The surface this antibody covers is built mostly from loops, with strand residues alongside, and it mixes arginines and acidic groups with aromatic and aliphatic side chains. It belongs to an FHA domain-containing protein from Pseudomonadota. All structures and binding effects here are computed predictions and may be mistaken.

The target sequence: MASLSQLVDSVVVTTFEVDKPEVRVGRRADNDIRIDEISVSGHHALIECVANAYLEGTVDYYITDRSSTNGTFVNDLRISDRQRLNSGDRVRIGWNEFRFVDEDESAMEKTAYILD

The starting antibody Fv: VH: DVQLQESGPSLVKPSQTLSLTCSVTGDVSEDDYWSWIRKFPGNRLEYMGYVSYSGTTFYNPSLKSRISITRDTSKNQYYLDLNSVTTEDTATYYCANSNLDYWGQGTLVTVSA VL: DIVLTQSPATLSVTPGNSVSLSCRASQSVGQVLHWYQQKSHESPRLLIKYAKESVSGIPSRFSGSGSGTDFTLSINSVETEDFGMYFCQQGYTPLLTFGGGTKLEIK

Modelled complex:
Amino acid sequence: MASLSQLVDSVVVTTFEVDKPEVRVGRRADNDIRIDEISVSGHHALIECVANAYLEGTVDYYITDRSSTNGTFVNDLRISDRQRLNSGDRVRIGWNEFRFVDEDESAMEKTAYILD
Amino acid sequence: DVQLQESGPSLVKPSQTLSLTCSVTGDVSEDDYWSWIRKFPGNRLEYMGYVSYSGTTFYNPSLKSRISITRDTSKNQYYLDLNSVTTEDTATYYCANSNLDYWGQGTLVTVSA
Amino acid sequence: DIVLTQSPATLSVTPGNSVSLSCRASQSVGQVLHWYQQKSHESPRLLIKYAKESVSGIPSRFSGSGSGTDFTLSINSVETEDFGMYFCQQGYTPLLTFGGGTKLEIK
């Protein structure tokens, strides 16, 4: 179960489900998540859902920028390659801010903390 | 690749309207938007605003009551009108593309009686 | 408005030496900060985009670093053609803003 919630002044105004193997994000109507705002490219980003090879029944999520004009950012860092999304990550698409939530990620976050 | 060129008068009298044209050639799309920027004496740059292909605009709040940016997509031309100019509007005016990686050569506009 | 403060205002350097130019933002702009060069009677030329990304046709002696509020443009082994004005610009909000500039001049 994963979602991308759009934020305006830190308030959720819209929530989009990430419920397909590939979720296209952009300004044009043929995207799965349509953001009708000029800073968003017609085909801006792609979110992928990939079955986890080590944790049966879980899904990993990734985001790729599709050569957008204004970039795709995860936690304020511009992504240039396929980037893993973790629950709670802030995603910025042009001037639009989102929060990514993956309800099944808790075990992965605890493991990463222990290894550091 | 995109080329931009500004044109218009180099001298405007106070209280008149400053009107400039940006002519665009090259690879453009309906996703593009076009910006106006000015550089004052003393090297201060100010973003003035943009217009999209569909006519959506954004204006710098400091200019909001005086600025109009319009377009003619059949000519690939984008227009700046700045009303009620004063000597403080003397600057070099540039047009540029969406992410400001292509700029025109700039045109100096002097506001003087 | 997001204010960009560049320092130093003027930087005198002997060709062949390396320099760093600073840009500080009044609030976080993430990595949405770009660097421009402008020589006399020319238009601004994009040098570095998104804080650290190279631009086609720009010499590799130009590099950038930083995120959030503190950004640096580095020029390794300055050449005589590098003298001129340098500006940072943020695109984090629809109202784009520019730094006041750093003048790079021959020592």

Antibody residues are marked heavy or light and numbered sequentially along each chain. At the start, the heavy chain meets target R27, R28, I38 and T69, while the light chain covers target F73, L77, R78 and R92 and also reaches T69. Both chains touch target W95. Each mutant is made from the best design so far and compared with it.

We begin with heavy Y33->K / heavy S52->I, at two residues that rest against target I38. Predicted affinity is far lower, and no reliable complex emerges. A charge and a branched side chain may fit poorly around the nonpolar I38, though their effects cannot be separated.

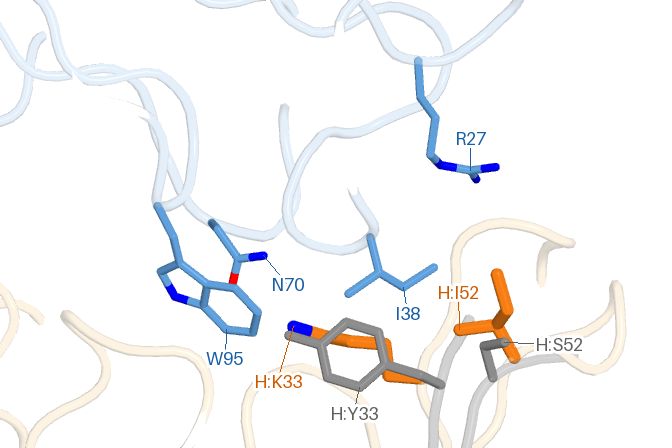
Heavy Y33->K / heavy S52->I near target I38, N70 and W95, with old side chains gray, new ones orange and target residues blue. Dashes in these pictures mark polar contacts in a single prediction; the text follows the consensus of the predictions, so the two can differ.

In light V32->A / light Y50->F, both original residues contact target F73, and the tyrosine also lies against target R78 and hydrogen-bonds to the backbone of T69. The pair is expected to enhance affinity and is carried forward. Light A32 still touches F73, light F50 contacts target N70, G71, F73 and R78, and light Q31 gains packing with R78. Trimming a side chain and removing a hydroxyl may let the surfaces settle closer, but neither change can be credited alone.

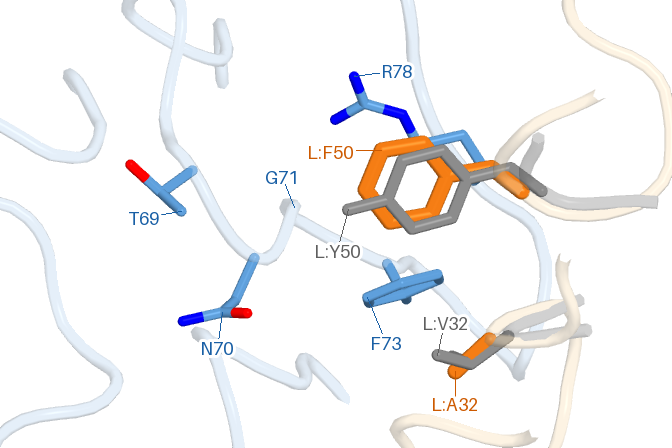
Light V32->A / light Y50->F beside target N70, G71, F73 and R78.

Light Y92->E / light P94->T replaces a tyrosine that packs and hydrogen-bonds with target R92, and a proline that sits against target W95. This mutant is predicted to impair binding severely. Its placement on the target is uncertain. Glutamate might seem a natural partner for arginine, but it may not make up for the lost ring, and the threonine could also contribute.

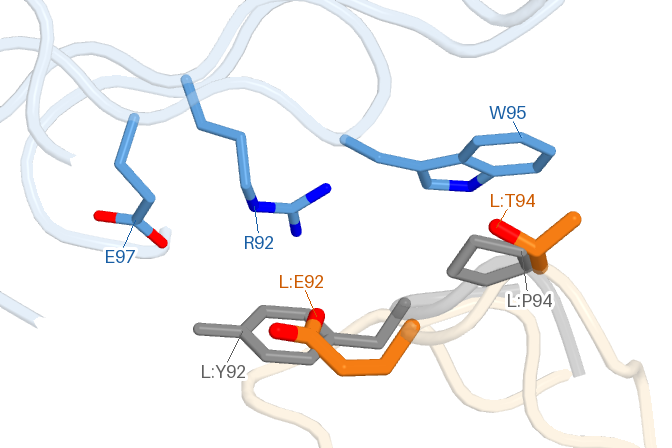
Light Y92->E / light P94->T with target R92, W95 and E97.

Next comes light Q31->L / light G91->E. The glutamine lies against target L77 and R78 and hydrogen-bonds to the backbones of D76 and R78, while the glycine's backbone bonds to target W95. The mutant scores far below the best design so far and has no dependable binding geometry. Leucine cannot make side-chain hydrogen bonds, and glutamate may crowd the space around the glycine.

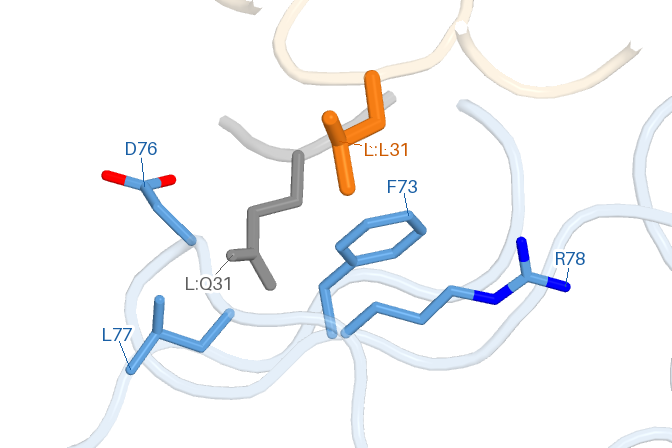
Light Q31->L among target F73, D76, L77 and R78.

Heavy Y33->R alters a single residue, which now both contacts target I38 and hydrogen-bonds to N70. The change is predicted to be strongly deleterious, leaving no trustworthy complex. Since nothing else differs, the position itself matters. A flexible, charged arginine probably cannot replace a flat ring that serves both a nonpolar and a polar neighbor.

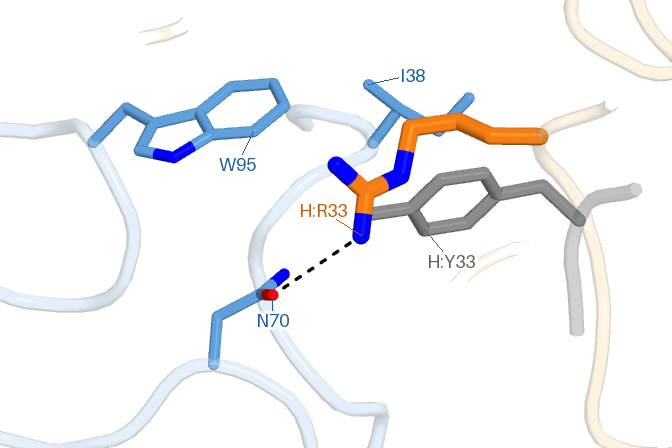
Heavy Y33->R near target I38, N70 and W95.

Heavy E30->D / heavy S52->G / light Q31->L involves a glutamate that grazes target R27, the serine against I38, and the glutamine bonded to the R78 backbone. The combination is expected to reduce affinity sharply, and the antibody cannot be placed with confidence. Light L31 has now appeared in two such mutants, which casts suspicion on losing the amide without proving it responsible.

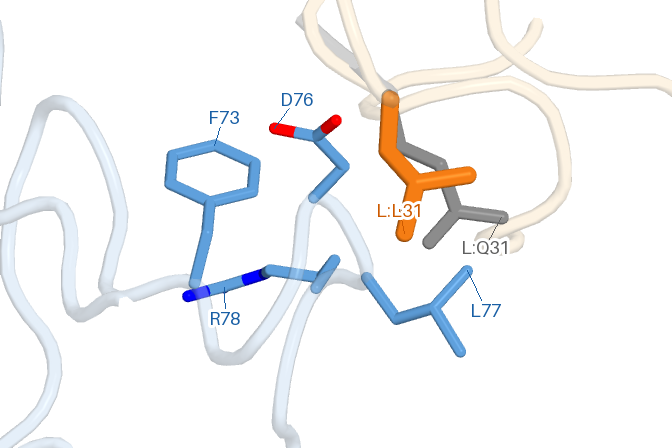
Light Q31->L, overlaid on the earlier design's pose, with target D76, L77 and R78.

With light Y92->W, we return to the tyrosine whose contacts are with target R92. Predicted affinity is higher, and this becomes the best design so far. The tryptophan gives up the side-chain hydrogen bond, keeps the backbone bond and packing with R92, and reaches target F73 and D76. The larger ring system likely helps by covering more of this patch.

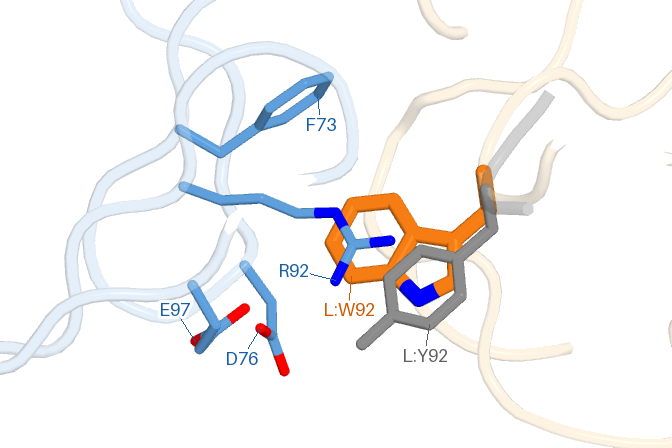
Light Y92->W beside target F73, D76 and R92.

Heavy Y33->H / heavy Y50->I / heavy S52->F remodels three residues around target I38. Heavy Y33 also bonds to target N70, and heavy Y50 touches W95. The mutant scores far lower. Heavy F52 reaches I38, but heavy H33 and I50 make no lasting contact. Heavy E30 gains a salt bridge to target R28, while heavy D31 loses its backbone bond to R27 and light E53 its packing with R78. One new ring apparently cannot stand in for both tyrosines.

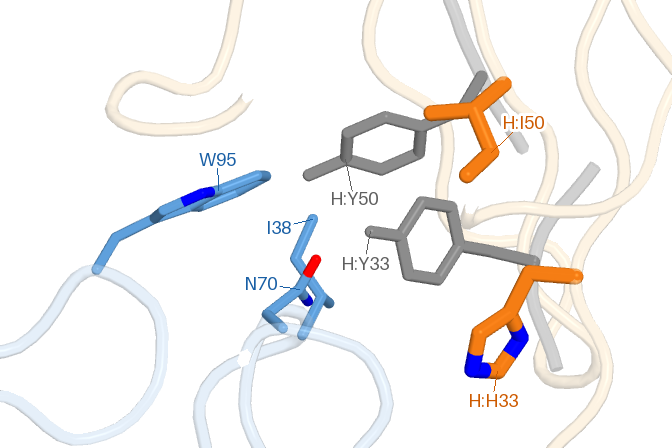
Heavy Y33->H / heavy Y50->I near target I38, N70 and W95.

Consider heavy E30->W / heavy D31->W / light F50->E. Heavy E30 only brushes target R27, heavy D31 forms salt bridges with R27 and R28, and light F50 covers N70, G71, F73 and R78. Binding is predicted to be greatly impaired, with no convincing arrangement of the complex. Losing the aspartate's charge pairing or the phenylalanine's packing could each explain this.

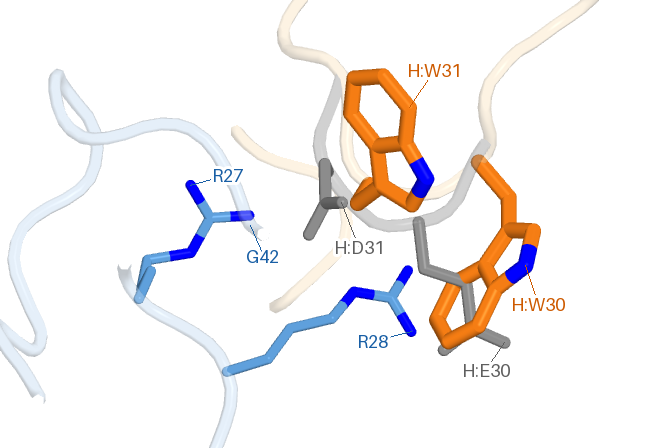
Heavy E30->W / heavy D31->W, overlaid on the earlier design's pose, near target R27, R28 and G42.

In heavy N99->G / light W92->Y / light L96->T, the asparagine rests on target T69, the tryptophan spans F73, D76 and R92, and the leucine has no persistent contact. The set is predicted to be roughly neutral and is not kept. Heavy G99 hardly reaches T69, light Y92 recovers its side-chain bond to R92 but leaves F73 and D76, and light T96 remains out of contact. Tryptophan was favored when tested alone, so the other changes may offset its removal, though the contacts do not show how.

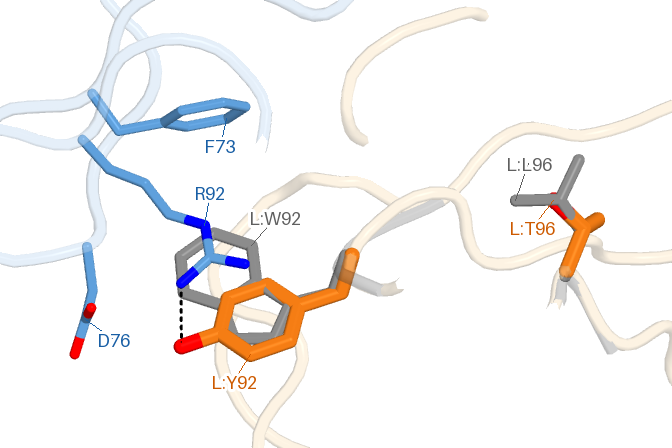
Light W92->Y / light L96->T with target F73, D76 and R92.

Light E53->W exchanges a glutamate that lies against target R78 and forms a salt bridge with it. Predicted affinity is much lower. The tryptophan touches target R78, I79 and S80, but the salt bridge is gone and light Q31 no longer packs with R78. Charge pairing seems to be worth more here than a wider contact.

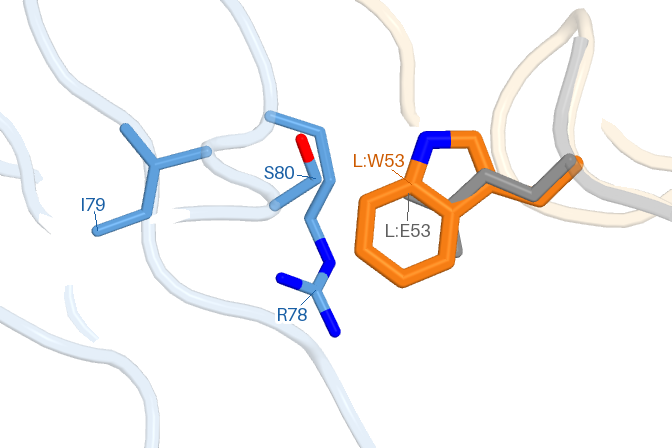
Light E53->W beside target R78, I79 and S80.

Heavy Y50->K / heavy S52->N / light F50->I changes the tyrosine on target I38 and W95, the serine on I38, and the phenylalanine on the patch around F73. This is predicted to be highly deleterious, and the complex has no well-defined geometry. Removing a ring from each chain plausibly weakens two packing sites at once, but the individual costs are unknown.

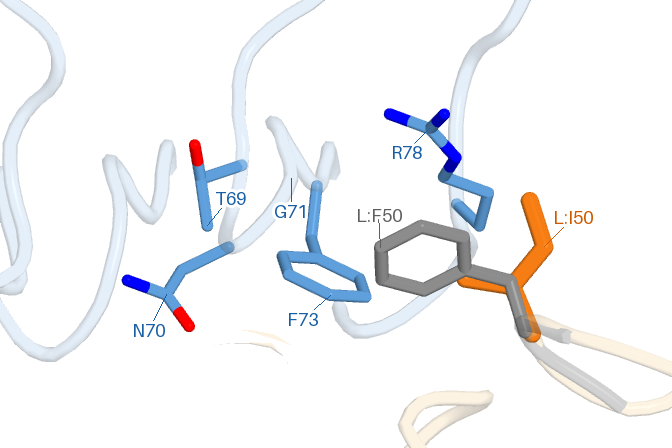
Light F50->I, overlaid on the earlier design's pose, with target N70, G71, F73 and R78.

Heavy E30->Y / heavy Y33->Q pairs the glutamate at the fringe of target R27 with the tyrosine that engages I38 and N70. The mutant falls far below the best design so far in predicted affinity. Heavy Y30 just grazes target R28, and heavy Q33 keeps contact with I38 but lacks the N70 hydrogen bond. Losing the tyrosine is the likelier cause, in line with the other replacements at heavy 33.

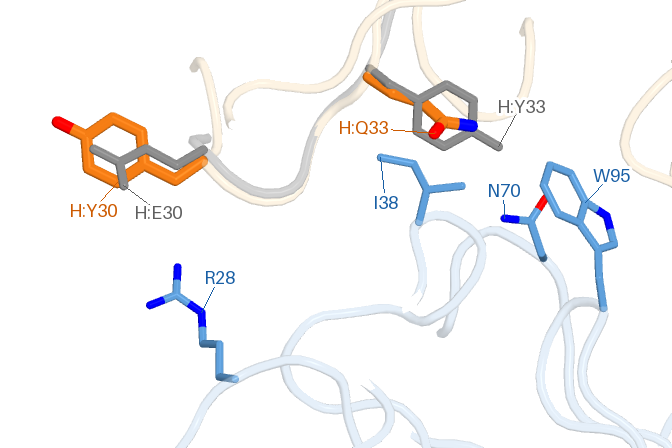
Heavy E30->Y / heavy Y33->Q near target R28, I38 and N70.

For heavy S52->G / light P94->Q, the original partners are target I38 and W95, respectively. Predicted affinity is essentially unchanged, and the mutant is set aside. The glycine makes only marginal contact with I38, while the glutamine still lies against W95. Both positions appear to allow some variation, which suggests that heavy G52 was not the main problem in the earlier triple mutant.

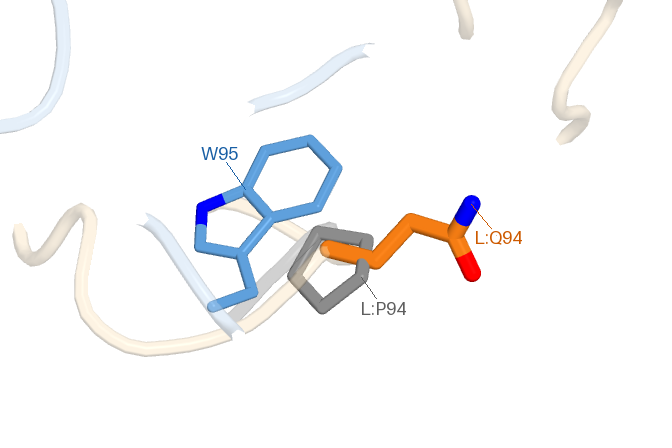
Light P94->Q against target W95.

Light T93->V / light P94->E / light L96->S alters a threonine that skims target W95, the proline packed against it, and a leucine without lasting contact. The combination is predicted to improve binding and is carried forward. Light V93 lightly touches target R92 and W95, and light S96 stays out of contact. Light E94 packs with W95 but sits near the like charge of target E37. These contacts do not explain the gain, and no single change can claim it.

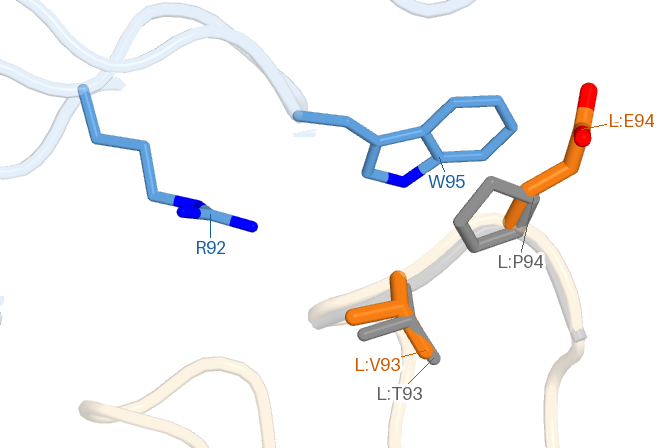
Light T93->V / light P94->E beside target R92 and W95.

Light F50->Y / light W92->Y / light V93->G changes the two rings that flank target F73 and the valine that brushes R92 and W95. Together they are expected to reduce affinity greatly. Light Y50 hydrogen-bonds to the backbones of target T69 and G71, the light G93 backbone bonds to W95, and heavy Y33 gains packing with W95. However, light 50 loses contact with N70, light 92 with F73 and D76, and light E53 stops packing with R78. The added hydrogen bonds apparently do not repay the lost packing, and glycine may also loosen the loop.

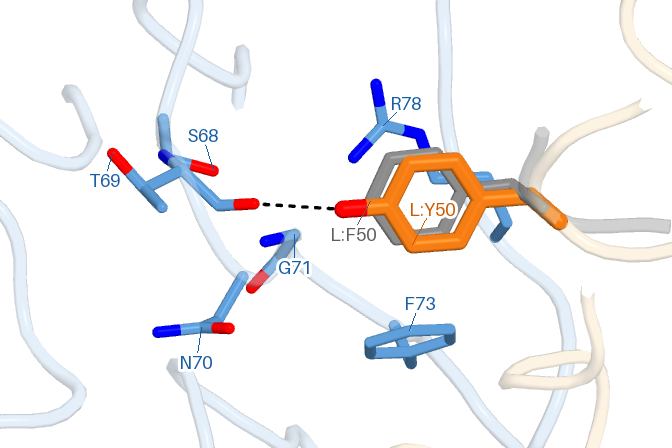
Light F50->Y with target T69, N70, G71, F73 and R78.

The best design overall keeps the original heavy chain and carries light V32->A / Y50->F / Y92->W / T93->V / P94->E / L96->S. Its interface is modelled with confidence, and its predicted affinity is far higher than that of the starting antibody.

Its sequence: VH: DVQLQESGPSLVKPSQTLSLTCSVTGDVSEDDYWSWIRKFPGNRLEYMGYVSYSGTTFYNPSLKSRISITRDTSKNQYYLDLNSVTTEDTATYYCANSNLDYWGQGTLVTVSA VL: DIVLTQSPATLSVTPGNSVSLSCRASQSVGQALHWYQQKSHESPRLLIKFAKESVSGIPSRFSGSGSGTDFTLSINSVETEDFGMYFCQQGWVELSTFGGGTKLEIK

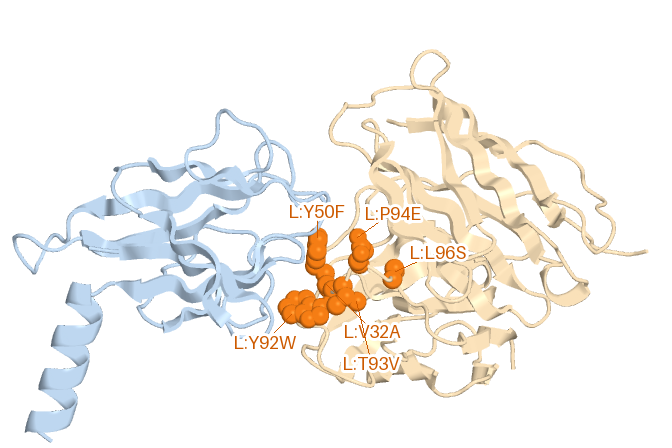
The final complex, with the target pale blue, the antibody pale orange and side chains that differ from the start as orange spheres.

For this target, the predictions favor aromatic packing supported by well-placed acidic residues. Target F73 and its neighbors suit tryptophan at light 92 and phenylalanine at light 50, the latter together with a small alanine at light 32. Target I38 suits tyrosines at heavy 33, which also bonds to N70, and heavy 50, which also covers W95. Light E53 pairs with target R78, and heavy D31 with R27 and R28. Light Q31 and G91 supply hydrogen bonds worth preserving. The evidence is most direct for heavy 33, light 53 and light 92, each of which was changed alone.

There appears to be more freedom at light 94 and 96 and at heavy 99, while heavy 52 seems best kept small. The predictions argue against replacing the interface rings with charged or smaller side chains, trading salt bridges for bulk, or adding hydrogen bonds at the expense of packing.